**Supplementary Note: Sequential Mutation of a Minibinder Directed at a Sesamum Reverse Transcriptase Zinc-Binding Domain-Containing Protein**

The target was a reverse transcriptase zinc-binding domain-containing protein from Sesamum; the sequence used may represent only one domain of it.

Target sequence: MRVHWHGLLQGKFKIARHGFILWLAILEKLSTMDKPWVPGEANLCVLCGEQCNETHDHLFFNCWYSRRCLAILKTHVQFQWPYLEWQRGITWASKKWRGDHLVNAALRATLAALVYRIWAERNNRKFTATASSAEITSNKVLEDVRLRILTSDIFS

The starting design was a 93-residue minibinder.

Starting design: MKIDKEELKSIVEANNGGVPVEIEDVSSDKLEVKVSGVVIKFKVVDDDYVEPEDEKSQVDFLQFLEMKIMQAMDEDQSDELLKKLMNLHFSLH

Predicted structure:
Amino acid sequence: MRVHWHGLLQGKFKIARHGFILWLAILEKLSTMDKPWVPGEANLCVLCGEQCNETHDHLFFNCWYSRRCLAILKTHVQFQWPYLEWQRGITWASKKWRGDHLVNAALRATLAALVYRIWAERNNRKFTATASSAEITSNKVLEDVRLRILTSDIFS
Amino acid sequence: MKIDKEELKSIVEANNGGVPVEIEDVSSDKLEVKVSGVVIKFKVVDDDYVEPEDEKSQVDFLQFLEMKIMQAMDEDQSDELLKKLMNLHFSLH
């Protein structure tokens, strides 16, 4: 049987690397810290600083940081993610943003870009000395999608 | 799951986007990969193979591989490197 979320990885404006990370997120195979338990190790989310453990559902999208990203994207591109648990949100988006409509393709691309950029920022904070605000991360999402649209065959 | 030591070294020595990454044979039965300030510990399980020492090291290594995959896709690096990274990532799940 075809999985209901397959269409979220498809569309006119897909970006392959964003699709890969979104695919891992949908399968819940992103390696969040909630799988290991080691005493004395910080399992806390590096994005929000509110003493919350890093879990998949926290990062996508209950963390203060990721919720700020959602608010910015809602304002700029009408990206309205439901405040549901991750898998229920994926089911909702699979139905709501289905089909060949360019707006829906852009919304699917925005979801993939958002998941990618949140995971990239989380890794940057863990593995480097750099951090970006939710505003900067959201701007990267908007620019990723804008550039993909401008380079698509609707302008060639 | 066992990782070929030479494959691990090749992954570590590949371009890391300016992130300092080191690999060190700490002893005859221990190997470490240091990603900036994060130490990922491996135990030697055969002469030529290693595996993460504990669940934290496994998660840290998977996160490192996810970073490498994202870098490889972003930099349009060779399909061979990307395939190697993806195969290793999925074999550790």

All structures and binding changes described here were predicted by a computational model; none was observed in an experiment.

In the modelled complex, helix 2 of the binder lay at the center of the interface. Its Gln63 and Glu66 hydrogen-bonded to the target's Ser31, while Met67 and Met70 covered a greasy surface that included the target's Phe127, Ile21, Tyr116 and Trp119. Asp60 formed a salt bridge with the target's Lys126. To one side, Val35 and Val38, on strands 2 and 3, rested on the target's Phe127. To the other, Met73 and Asp74, in the loop after helix 2, met the target's Arg17, and Met86 and His89 of helix 3 reached the target's Phe20 and Leu24.

Each candidate below was built on the template, meaning the best design up to that point, and was compared with it.

1. Candidate 1 carried p.Val59Thr, on helix 2, and was predicted to be harmless, ranking level with the template. Val59 had packed against the target's Ser31; Thr59 kept that contact and added Met33 and Pro36. Threonine is close to valine in size, which may be why the swap was tolerated. The template stayed as it was.

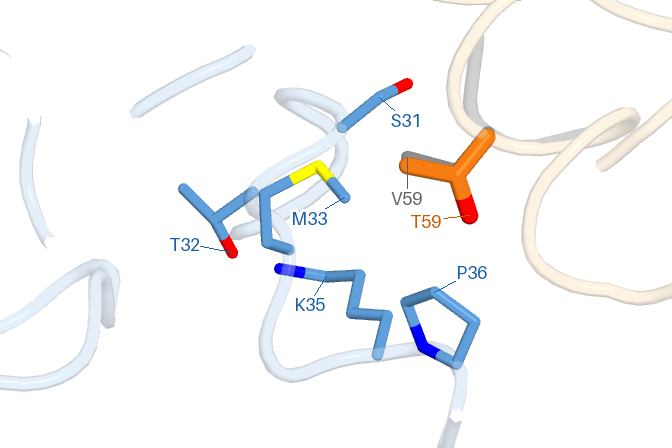
Close-up of p.Val59Thr, with the old side chain in gray, the new one in orange and the target's Ser31, Thr32, Met33, Lys35 and Pro36 in blue. These views use one predicted model apiece and draw its polar contacts as dashes; the discussion ignores those that don't recur across predictions.

2. Candidate 2 introduced p.Met73Trp in the loop after helix 2, and the calculation favored it. Met73 had touched the target's Arg17 and Phe20; Trp73 held both and extended to Ile21 and Tyr116. The large aromatic ring probably suited this mostly hydrophobic pocket. The gain came even though Glu66 lost its hydrogen bonds to Ser31. Trp73 was carried forward in the new template.

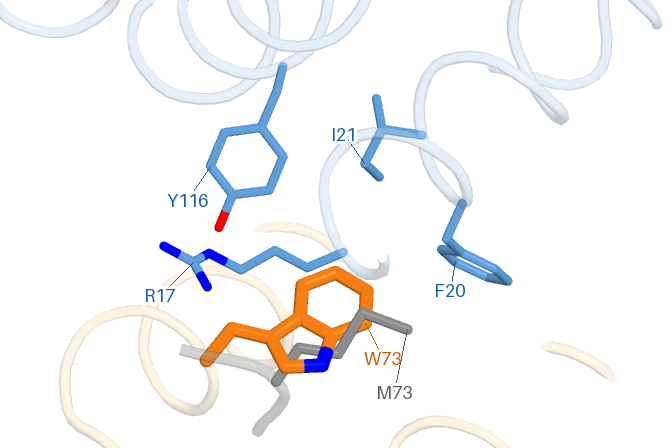
Close-up of p.Met73Trp beside the target's Arg17, Phe20, Ile21 and Tyr116.

3. Candidate 3 combined p.Glu55Tyr, on helix 2, with p.Asp74Glu, in the loop beside Trp73. It scored far below the template. Glu55 had rested on the target's Pro36, and Asp74 had formed salt bridges with Arg17 and Arg117 plus a hydrogen bond to Tyr116. The model could not place the altered binder reliably, so the contacts do not explain the drop, and neither mutation can be singled out. The template was retained.

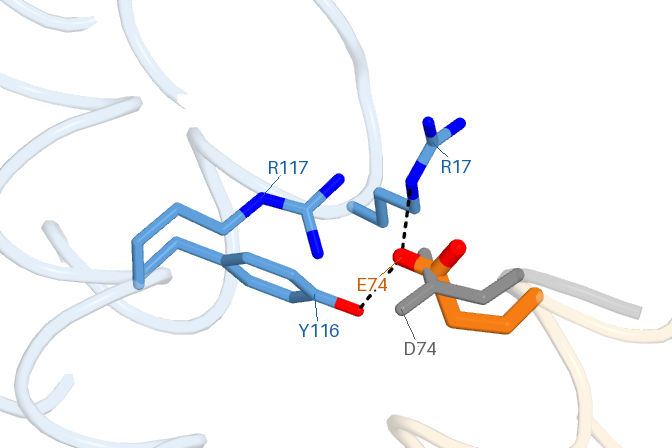
Close-up of p.Asp74Glu near the target's Arg17, Tyr116 and Arg117.

4. Candidate 4 paired p.Val38Phe, on strand 3, with p.Phe90Asn, on helix 3, and was computed to be strongly unfavorable. Val38 had packed on the target's Lys126 and Phe127, whereas Phe90 had made no steady contact with the target. Again no trustworthy placement emerged, leaving the cause open and the two mutations unseparated. The template did not change.

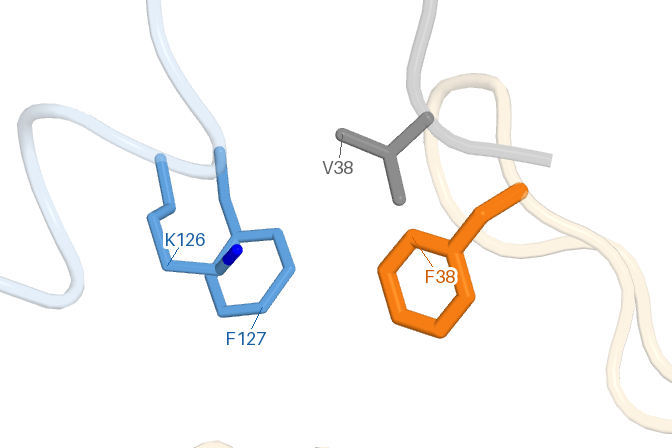
Close-up of p.Val38Phe near the target's Lys126 and Phe127.

5. Candidate 5 tested p.Val38Thr by itself and ranked lower than the template. Thr38 still touched the target's Phe127 but no longer Lys126, and the neighboring Ser36 lost its hydrogen bond to the backbone of Phe127. Threonine is more polar than valine, so a weaker hydrophobic contact may have contributed. Val38 was kept.

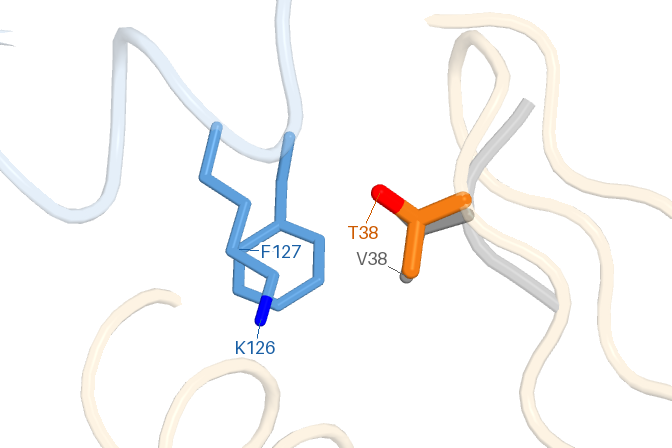
Close-up of p.Val38Thr against the target's Lys126 and Phe127.

6. Candidate 6 carried p.Glu55Phe alone, and it was predicted to be severely harmful. Where Glu55 had packed on the target's Pro36, Phe55 made only marginal contact with Pro36 and Trp37. Nearby, Lys56 and Val59 lost their contacts with the target's Val38 and Pro36, respectively. The bulky ring seems to have found no good place to settle. The template stood.

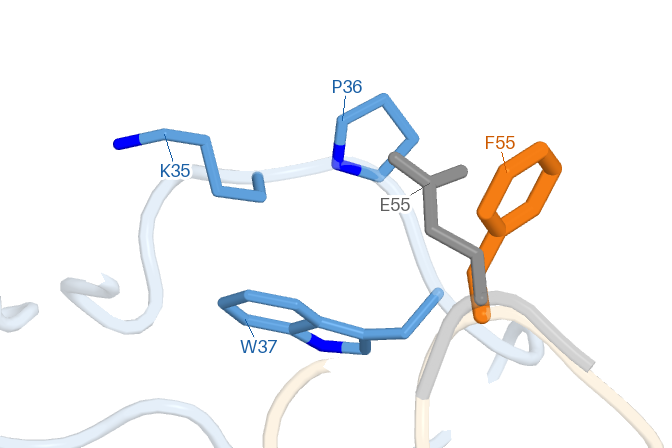
Close-up of p.Glu55Phe near the target's Lys35, Pro36 and Trp37.

7. Candidate 7 joined p.Glu55Gln to p.Asp74Glu and was disfavored by the calculation, though less heavily than the previous candidate. Gln55 only grazed the target's Pro36 and Trp37. Glu74, by contrast, reproduced every listed contact of Asp74: salt bridges with Arg17 and Arg117 and a hydrogen bond to Tyr116. Losing the negative charge at position 55 is one possible reason, but the pair was not separated. The template was unchanged.

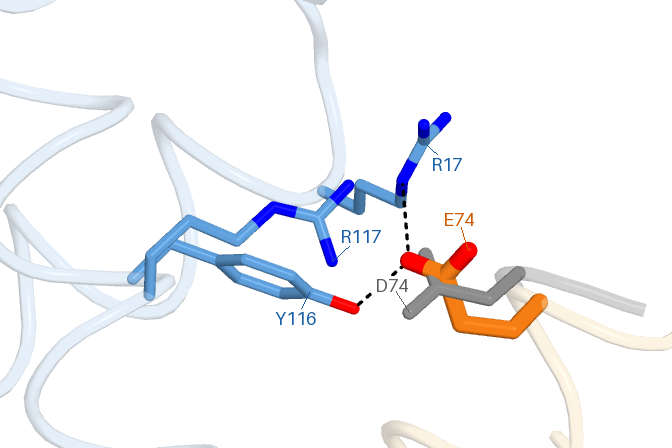
Close-up of p.Asp74Glu, here combined with p.Glu55Gln, near the target's Arg17, Tyr116 and Arg117.

8. Candidate 8 replaced a helix 2 methionine through p.Met67Ser and scored about even with the template. Met67 had packed on the target's Asn123 and Phe127, and the much shorter Ser67 hardly reached either. Ser36 gained packing on Phe127 while losing its hydrogen bond to that residue's backbone. The new packing may have offset part of the loss. With no improvement, Met67 remained.

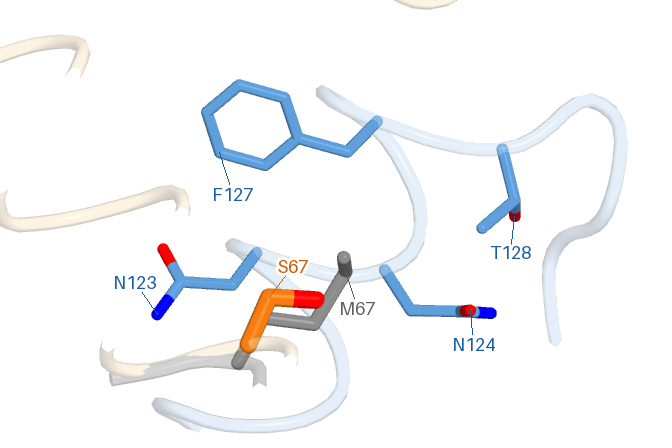
Close-up of p.Met67Ser near the target's Asn123, Asn124, Phe127 and Thr128.

9. Candidate 9 trimmed a strand 2 side chain with p.Val35Ala, and it ranked higher than the template. Ala35 still packed on the target's Phe127, and Ser36 now packed on both Phe127 and Thr128. In exchange, the Ser36 hydrogen bond to the backbone of Phe127 disappeared, as did the contacts of Glu55 with Pro36 and Val59 with Ser31. The smaller side chain may have made room for Ser36 to pack. Ala35 joined Trp73 in the new template.

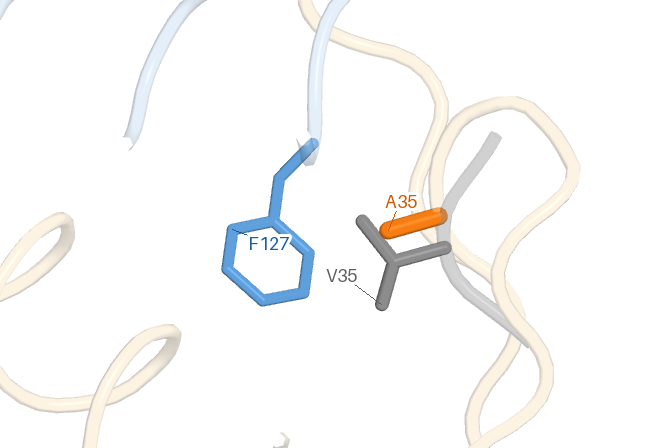
Close-up of p.Val35Ala against the target's Phe127.

10. Candidate 10 carried p.Met70Gln, in the middle of the helix 2 contact surface, and was computed to be neutral. Met70 had covered the target's Ile21, Tyr116, Trp119 and Ala120. Gln70 kept only Tyr116 and Ala120 as packing partners, but its side chain hydrogen-bonded to the backbone of both. These polar contacts plausibly balanced the lost hydrophobic ones. The template kept Met70.

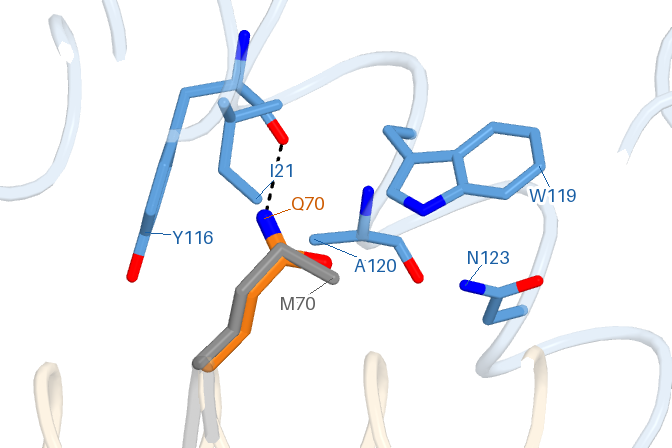
Close-up of p.Met70Gln near the target's Ile21, Tyr116, Trp119, Ala120 and Asn123.

11. Candidate 11 made two helix 2 changes, p.Phe64Glu and p.Glu66Val, and fell far below the template. Phe64 had packed on the target's Phe127, and Glu66 had both hydrogen-bonded to and packed on Trp119. The mutations exchanged a greasy side chain for a charged one and a charged one for a greasy one, a plausible mismatch at both sites. No dependable pose was obtained, however, and the effects cannot be divided. The template was kept.

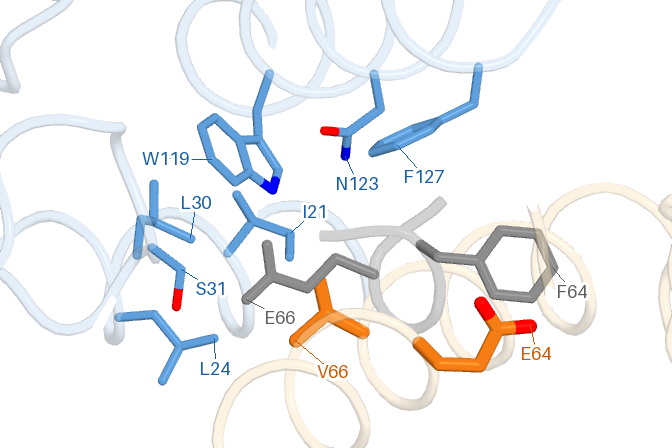
Close-up of p.Phe64Glu and p.Glu66Val near the target's Ile21, Leu24, Leu30, Ser31, Trp119, Asn123 and Phe127.

12. Candidate 12 returned to position 67 with p.Met67Gln and was predicted to make little difference. Met67 had packed on the target's Asn123, Phe127 and Thr128; Gln67 held only Asn123 but gained a hydrogen bond to Asn124. A polar side chain could plausibly pay its way beside these two asparagines. The template was not replaced.

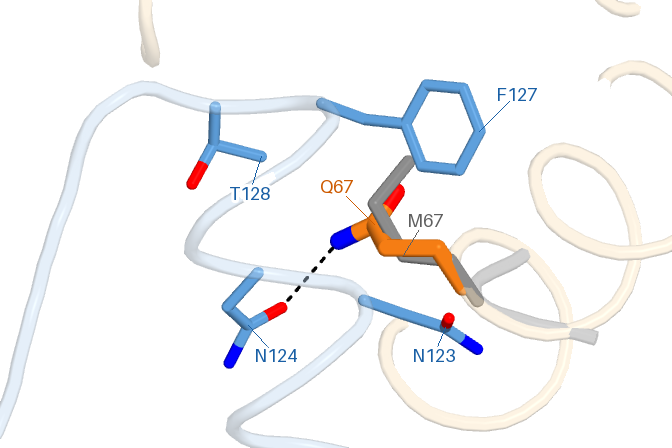
Close-up of p.Met67Gln near the target's Asn123, Asn124, Phe127 and Thr128.

13. Candidate 13 combined p.Glu66Pro, within helix 2, with p.Asp74Leu, in the following loop, and was strongly disfavored by the calculation. Glu66 had engaged the target's Trp119, while Asp74 had paired with Arg17 and Arg117. Proline commonly disrupts helices, and leucine cannot form salt bridges, so either change could have been damaging. The binder's position was too uncertain to tell which mattered. The template remained.

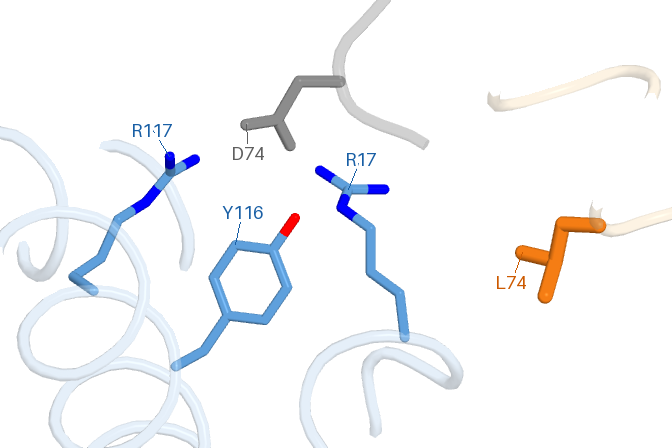
Close-up of p.Asp74Leu, laid onto the earlier design's pose, near the target's Arg17, Tyr116 and Arg117.

14. Candidate 14 joined p.Phe64Ile, on helix 2, to p.His93Lys, at the binder's C-terminus, and ranked much lower than the template. Phe64 had packed on the target's Phe127; His93 had made only slight contact with Lys29. Placing a lysine near Lys29 might have added charge repulsion, but the model gave no reliable arrangement, and the mutations were not tested apart. The template carried on.

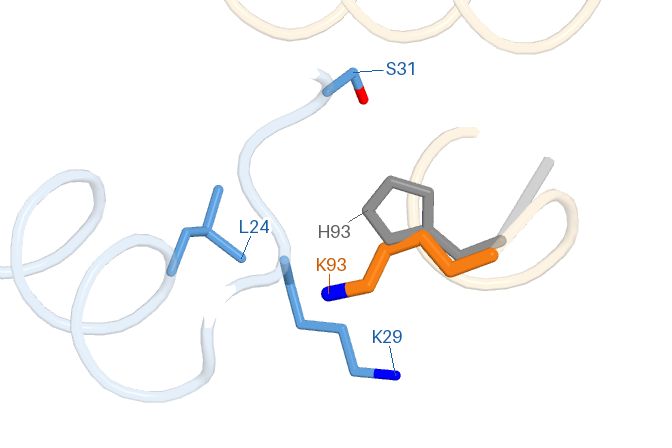
Close-up of p.His93Lys near the target's Leu24, Lys29 and Ser31.

15. Candidate 15 isolated position 66 with p.Glu66Lys, and this single mutation was predicted to be highly harmful. Glu66 had hydrogen-bonded to and packed on the target's Trp119. Lysine reverses the charge, which probably did not suit this site, although no secure pose was available to show how. Glu66 was retained.

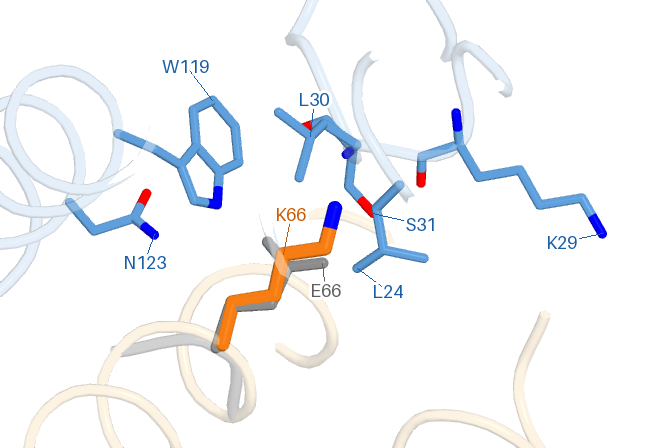
Close-up of p.Glu66Lys, laid onto the earlier design's pose, near the target's Leu24, Lys29, Leu30, Ser31, Trp119 and Asn123.

16. Candidate 16 paired p.Val38Thr, on strand 3, with p.Asp60Leu, on helix 2, and scored above the template. Thr38 kept its packing on the target's Lys126 and Phe127 and added a side-chain hydrogen bond to the backbone of Lys126. Asp60 gave up its salt bridge with Lys126, but Leu60 packed on Met33 and Phe127, a likely match of greasy surfaces. Because the two came together, the gain belongs to the pair. Thr38 and Leu60 joined Ala35 and Trp73 in the new template.

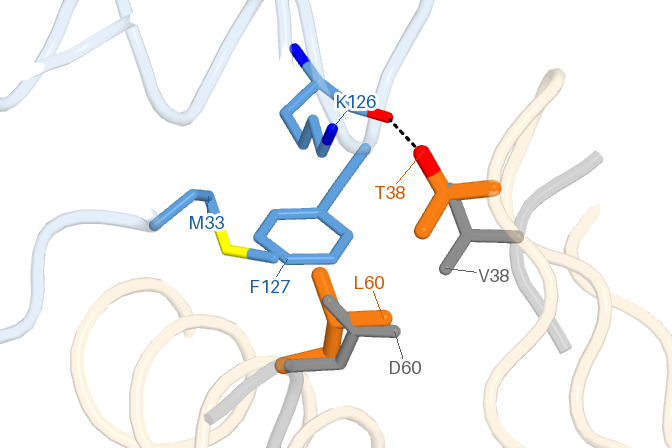
Close-up of p.Val38Thr and p.Asp60Leu near the target's Met33, Lys126 and Phe127.

17. Candidate 17 repeated p.Met67Ser on the updated template, and this time it was computed to be unfavorable. Ser67 kept the target's Asn123 but lost Phe127 and Thr128. Elsewhere, Leu60 lost Phe127, Leu85 lost Phe20, and Glu66 lost its hydrogen bond to Asn123. The reduced hydrophobic contact probably contributed. Met67 stayed.

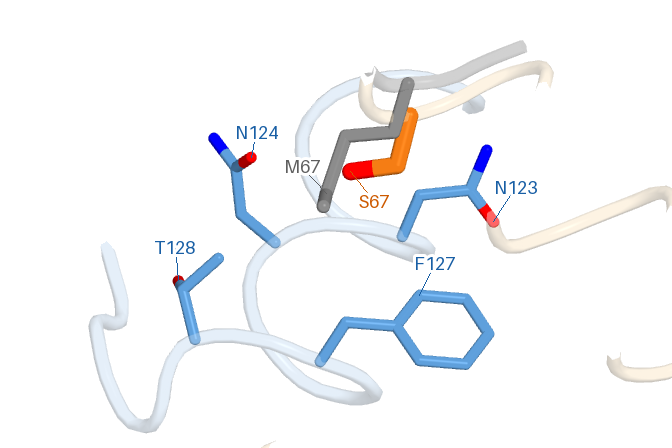
Close-up of p.Met67Ser on the updated template, near the target's Asn123, Asn124, Phe127 and Thr128.

18. Candidate 18 likewise retested p.Met70Gln and ranked below the template. Gln70 still packed on the target's Ile21 and Tyr116 and hydrogen-bonded to the backbone of Tyr116, but it lost Arg17. Leu60, Leu85 and Glu66 lost the same contacts as in the preceding candidate. Those losses may have outweighed the new polar bond. Met70 was retained.

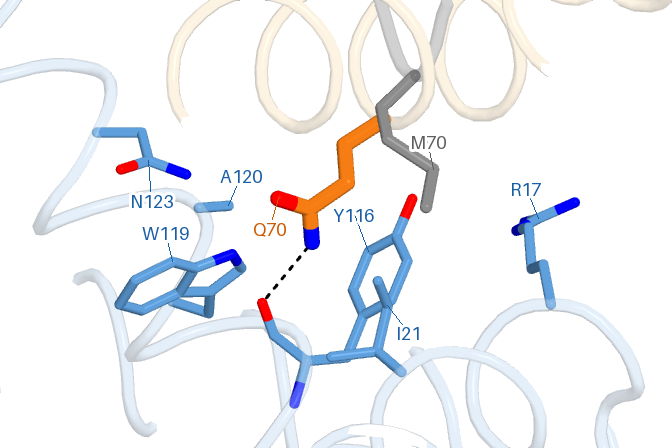
Close-up of p.Met70Gln on the updated template, near the target's Arg17, Ile21, Tyr116, Trp119, Ala120 and Asn123.

The best design overall was therefore candidate 16, carrying p.Val35Ala, p.Val38Thr, p.Asp60Leu and p.Met73Trp. It was predicted to rank far above the starting design, with a confidently modelled interface.

Final design: MKIDKEELKSIVEANNGGVPVEIEDVSSDKLEVKASGTVIKFKVVDDDYVEPEDEKSQVLFLQFLEMKIMQAWDEDQSDELLKKLMNLHFSLH

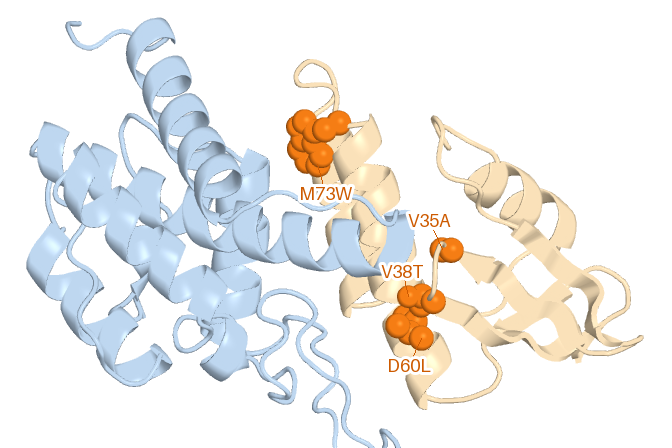
The whole final complex, with the target in pale blue, the binder in pale orange and the side chains that differ from the start as orange spheres.

What this target wanted from a binder, according to the predictions, was a largely hydrophobic helix 2 with a few well-placed polar groups. At position 73, a broad aromatic side chain was favored over methionine against the target's Arg17 and Phe20. Position 35 favored a small residue beside Phe127. Threonine at 38 and leucine at 60 were favored together; threonine alone had ranked lower on an earlier template, and leucine was never tested alone.

Methionine remained the safer choice at 67 and 70. Polar replacements there were neutral on earlier templates, but serine at 67 and glutamine at 70 were unfavorable on the last one, so tolerance depended on the surrounding design.

Glu66 deserved protection: lysine alone was strongly disfavored, and valine and proline also failed, though each in company. At position 55, the predictions advised against phenylalanine; tyrosine and glutamine fared poorly too, but only alongside p.Asp74Glu. An acidic residue at 74 suited the target's Arg17 and Arg117, yet its own importance was not isolated. Phe64 was best left alone as a precaution, since both of its replacements were tested with a second mutation.